# Side-chain swaps in a nanobody against rhodanese

The target was rhodanese from Pseudomonadota, possibly a single domain of it: MPEDAWAMTNAGKAVLVDVRTAEERKFVGHVSGSAHVSWMFGASMVRNPRFLRELEATVAKDSLILLICRSGRRSAAAVEFARQAGFAHIYNVIGGFEGDLDDLQQRGHRNGWRHAGLPWIQD

The starting nanobody, numbered sequentially along its chain: QVQLQESGGGLVQAGGSLRVSCAASGRTSRLKAMAWFRQAPGKEREFLAAMMVNGSTVYGDSVRGRFTISRDYAKNSVDLQLDGLRPEDTAVYYCAARTRWYSSYRESEFDYWGQGTQVTVSS

Every structure here was modelled, and every effect on binding came from a calculation rather than an experiment.

1. The first candidate, Y105T in the nanobody's CDR3, was predicted to weaken binding. It replaced a large aromatic ring with a short, branched alcohol. Neither this candidate nor the starting design could be placed reliably on the target, so there were no contacts to explain the difference. The starting design remained the baseline.

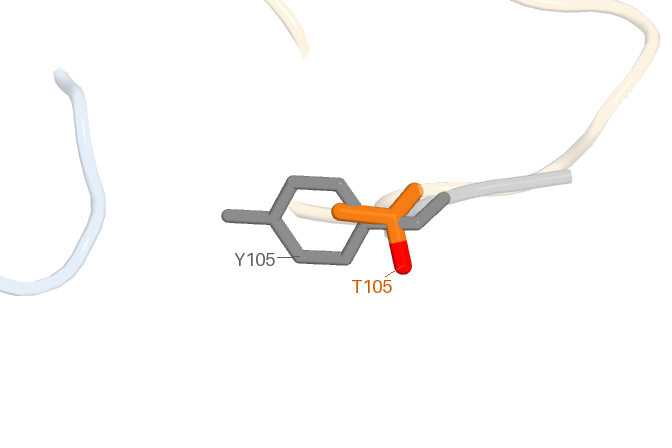
Y105T, with the old binder laid onto the new pose, the old side chain in gray and the new one in orange; no target residue, blue in these close-ups, is near enough to be drawn. Each close-up shows one of several predicted models, with close polar atoms joined by dashes; some don't hold up in repeat predictions, and the text doesn't count them.

2. Y105N, at the same position, was also computed to be unfavorable. Asparagine offered a small polar amide in place of the ring, and again the binding mode was uncertain. The two results hinted that size or aromatic character mattered here, though no contact could confirm it.

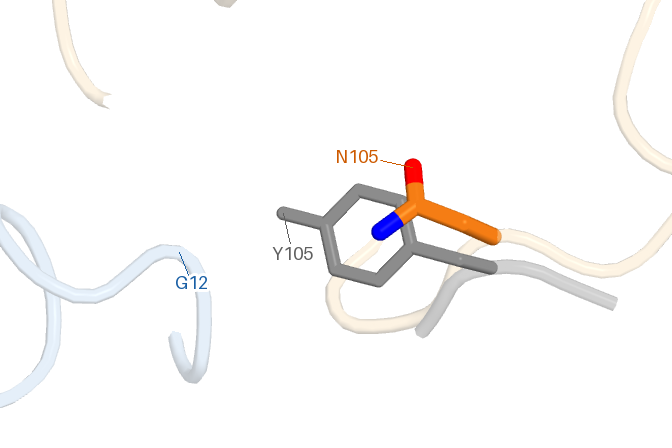
Y105N, shown with target residue G12.

3. With V58I in CDR2, the nanobody was predicted to bind worse. Isoleucine kept valine's branched, hydrophobic character and added just one carbon. With no dependable pose before or after, the cost of that carbon went unexplained, and the baseline kept its valine.

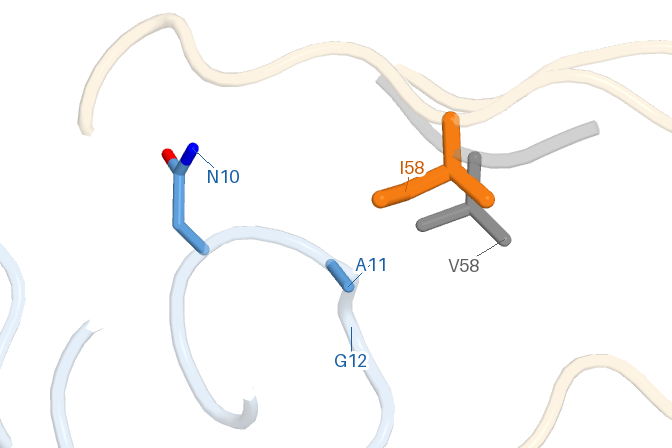
V58I, shown with target residues N10, A11 and G12.

4. W101Y, in CDR3, was predicted to strengthen binding. The tryptophan design had lacked a trustworthy pose, but this one settled onto a definite site. The new tyrosine lay against the target's strand residue V15, along with A35, T58 and V59, and its hydroxyl hydrogen-bonded to the backbone of target G33. Its own backbone made hydrogen bonds with the backbone of target T58 and A60. A single ring probably fitted among these small, mostly nonpolar side chains better than tryptophan's double ring, letting the two main chains meet. This candidate became the baseline.

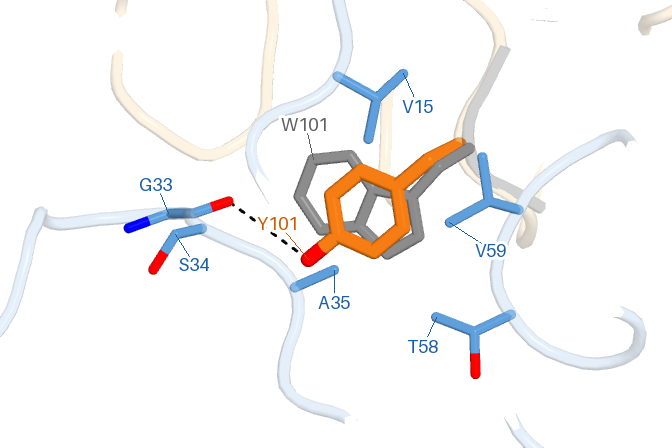
W101Y, shown with target residues V15, G33, S34, A35, T58 and V59.

5. The next swap, Y101V, was computed to be strongly unfavorable. The tyrosine had bridged the patch formed by target V15, A35, T58 and V59, and with valine the model no longer found a reliable pose. Valine is hydrophobic, but it was presumably too short to span that surface. Taken with the tryptophan result, this suggested that size and shape mattered at position 101, and the tyrosine stayed.

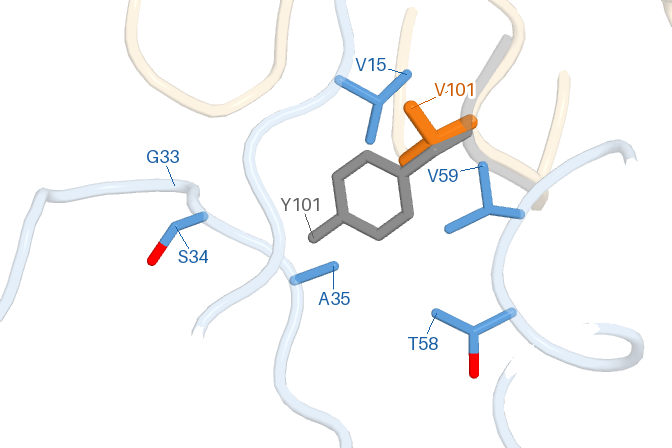
Y101V, with the variant laid onto the earlier design's pose, shown with target residues V15, G33, S34, A35, T58 and V59.

6. S103P, two residues along CDR3, was predicted to weaken binding sharply. The serine had nestled against target A14, S63 and L64. Its backbone hydrogen-bonded to S63, and its hydroxyl to the backbone of L64. With proline, the pose became uncertain. Proline has neither a hydroxyl nor a backbone NH, and it restricts the shape of a loop, so any of these differences could have been responsible. The swap was dropped.

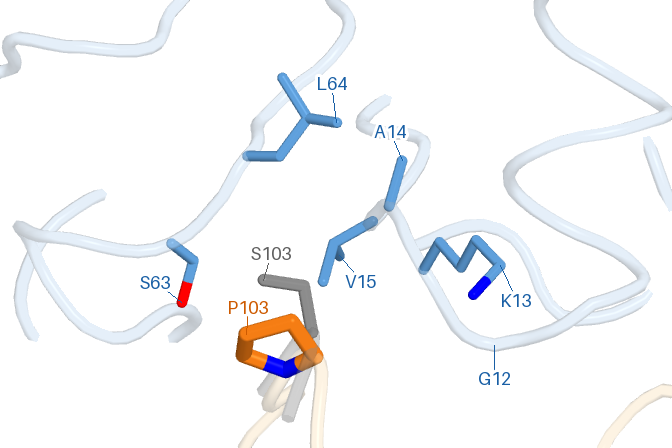
S103P, shown with target residues G12, K13, A14, V15, S63 and L64.

7. The candidate carrying V58W in CDR2 was predicted to bind far worse. The nanobody's valine had only grazed target A11 and G12, and with tryptophan there was no longer a convincing placement on the target. A light contact evidently did not mean spare room. Since the larger isoleucine had also been unfavorable in the starting design, added bulk was a plausible cause, and valine was retained.

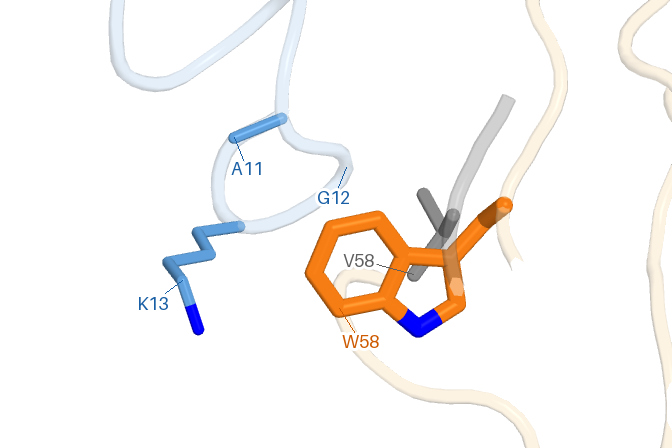
V58W, shown with target residues A11, G12 and K13.

8. Y105F, in CDR3, was computed to be favorable. The tyrosine had rested on target G12 and hydrogen-bonded to its backbone. Phenylalanine gave up that bond but kept the ring against the glycine, whose lack of a side chain leaves the main chain open to a flat partner. Contacts also appeared in the nanobody's CDR2, with M52 meeting target G12, V53 meeting G33, and V58 sitting more firmly on A11. Removing the hydroxyl may have let the nanobody seat more closely. A preference for a nonpolar ring would also fit the earlier results with threonine and asparagine. The baseline now carried W101Y and Y105F.

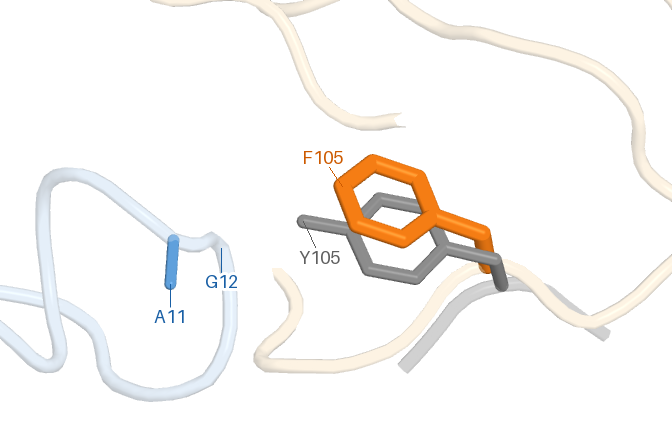
Y105F, shown with target residues A11 and G12.

9. Removing a CDR2 side chain with N54G was predicted to strengthen binding. The asparagine had brushed target W6, S32 and G33, while the glycine stayed in faint contact with only S32 and G33. No new contact accounted for the gain. Glycine can adopt backbone angles that strain other residues, so it may have eased the loop's turn, or it may simply have removed an amide with no good partner. N54G joined the baseline.

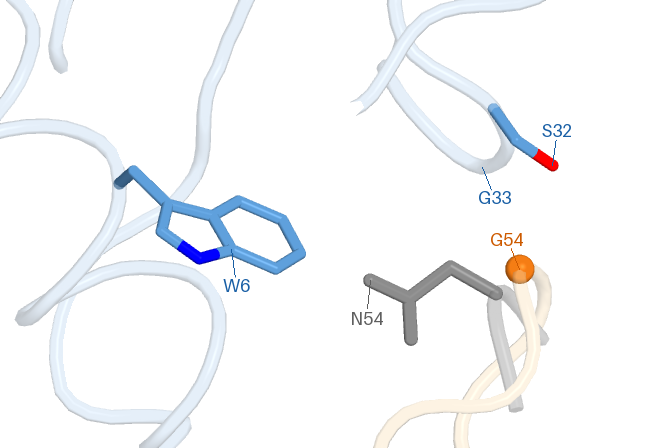
N54G, shown with target residues W6, S32 and G33.

10. R100K, in CDR3, left predicted binding about the same. The arginine had hydrogen-bonded to the backbone of target E56 and V59, where a helix gives way to a loop. Lysine kept the bond to E56, lost the one to V59, and lay against T58 and V59. Exposed carbonyls at the end of a helix generally welcome a positively charged donor, which may be why either residue served. The baseline kept arginine.

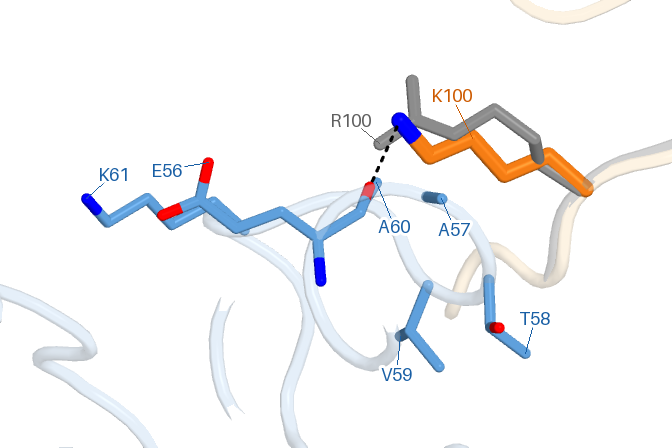
R100K, shown with target residues E56, A57, T58, V59, A60 and K61.

11. For M52L in CDR2, the computed effect on binding was essentially neutral. Methionine had rested against target G12, whereas leucine made only glancing contact with T9 and G12. A nonpolar side chain of similar size seemed to be enough, even with a looser fit. With nothing gained, methionine stayed.

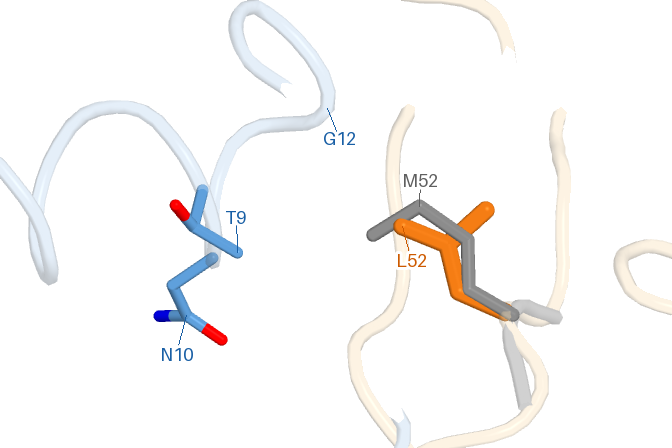
M52L, shown with target residues T9, N10 and G12.

12. M52N was predicted to weaken binding. The methionine's contact with target G12 disappeared, and asparagine found no lasting partner. Nearby, the nanobody's S56 lost both its hydrogen bond and its packing with target N10. Asparagine is close to leucine in shape, so polarity was the likelier problem, and a hydrophobic residue at 52 may have helped hold this stretch of CDR2 in place. The baseline was unchanged.

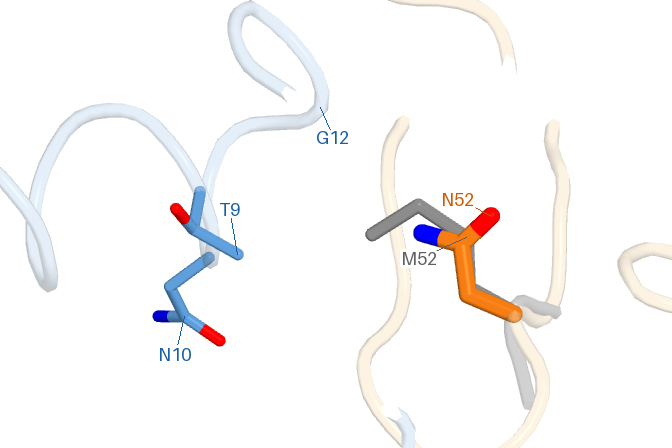
M52N, shown with target residues T9, N10 and G12.

13. S103P came up again, now on the baseline containing F105 and G54, and it was computed to be highly unfavorable. Here the serine had touched target K13 as well as A14, S63 and L64, with the same hydrogen bonds to S63 and the L64 backbone. Proline once more left the complex without a dependable pose. The gains elsewhere did not compensate, which suggested that the interface relied on the bonding or the backbone shape at this position.

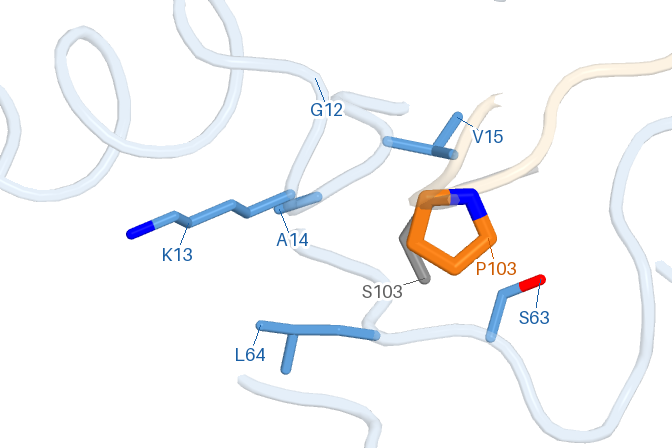
S103P, shown with target residues G12, K13, A14, V15, S63 and L64.

14. M34T, in the nanobody's CDR1, made no appreciable difference to predicted binding. Neither methionine nor threonine had a persistent contact with the target. The nanobody's S103 lost its packing against target L64, apparently at little cost. This position usually faces into a nanobody's core, so the result should not be read as evidence about the stability of the fold. The swap was not carried forward.

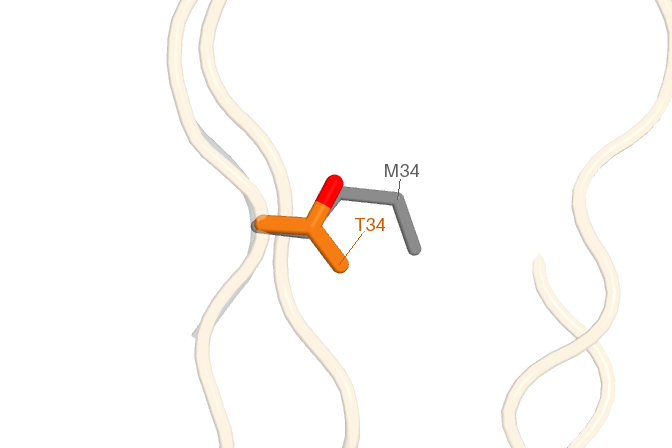
M34T, with no target residue near enough to be drawn.

15. With Y101F in CDR3, the nanobody was predicted to bind about as well as the baseline. By this stage the tyrosine also touched target S34 and hydrogen-bonded to the backbone of both G33 and S34. Phenylalanine lost those interactions, but it kept the packing against target V15, A35, T58 and V59 and the main-chain bonds to T58 and A60. The ring and backbone therefore seemed to do most of the work. The hydroxyl's bonds may only have repaid the cost of taking it out of water. Tyrosine remained in the baseline.

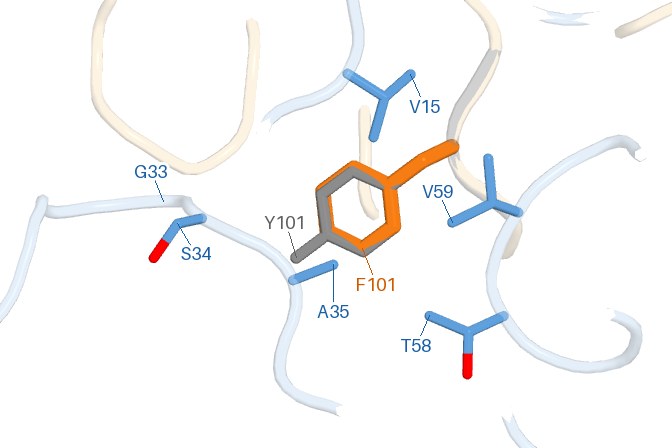
Y101F, shown with target residues V15, G33, S34, A35, T58 and V59.

16. G54Y, in CDR2, was computed to be unfavorable. Where glycine had only skimmed target S32 and G33, tyrosine pressed against W6, T9 and G33, and the nanobody's Y101 gained a hydrogen bond to the backbone of target A35. The added contacts did not explain the outcome. Since glycine had also outperformed asparagine, a side chain here may have strained or crowded the loop by more than its contacts were worth. Glycine was kept.

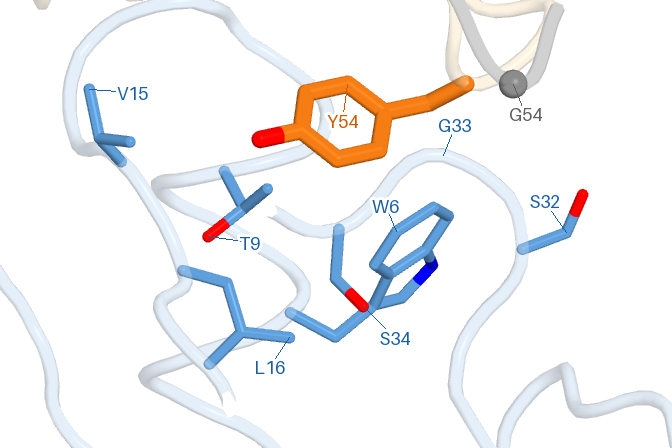
G54Y, shown with target residues W6, T9, V15, L16, S32, G33 and S34.

17. V53N, also in CDR2, was predicted to leave binding much as it was. Valine and asparagine both lay against target G33. That contact seemed indifferent to polarity, in contrast to the neighboring position 52, where asparagine had been unfavorable. The baseline kept valine.

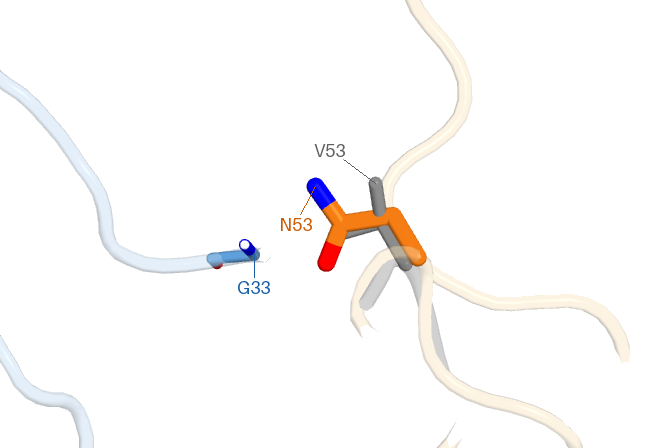
V53N, shown with target residue G33.

The best design overall carried W101Y, Y105F and N54G. It was predicted to bind far better than the starting nanobody, and its interface was modelled with confidence.

Its sequence was: QVQLQESGGGLVQAGGSLRVSCAASGRTSRLKAMAWFRQAPGKEREFLAAMMVGGSTVYGDSVRGRFTISRDYAKNSVDLQLDGLRPEDTAVYYCAARTRYYSSFRESEFDYWGQGTQVTVSS

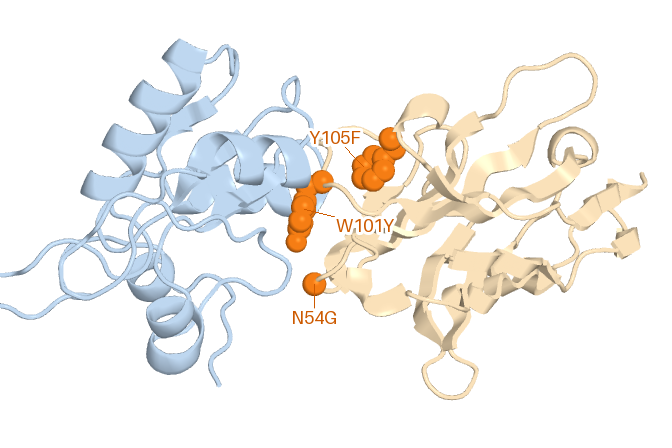
The whole final complex, with the target in pale blue, the nanobody in pale orange, and the side chains that differ from the start as orange spheres.

So what did this target want from a binder? Above all, the predictions favored a CDR3 that laid a single aromatic ring on the patch formed by target V15, A35, T58 and V59, while bonding main chain to main chain with T58 and A60. Tyrosine or phenylalanine at nanobody position 101 served that purpose. Beside it, arginine or lysine at 100 reached the backbone at the end of a target helix, and Y102 rested on target A60, although it was never varied. Serine at 103 supplied hydrogen bonds to target S63 and L64, and phenylalanine was the favored residue at 105, against target G12.

In CDR2, the predictions favored a supporting surface of modest side chains: nonpolar methionine or leucine at 52, valine or asparagine at 53, glycine at 54 and valine at 58. The nanobody's S56, also never varied, hydrogen-bonded to target N10.

The computed results argued against tryptophan or valine at 101, proline at 103, small polar residues at 105, asparagine at 52, and added bulk at 54 or 58. They favored a close fit of rings and backbone to this surface rich in glycine and alanine, and an extra contact or hydrogen bond did not by itself improve predicted binding.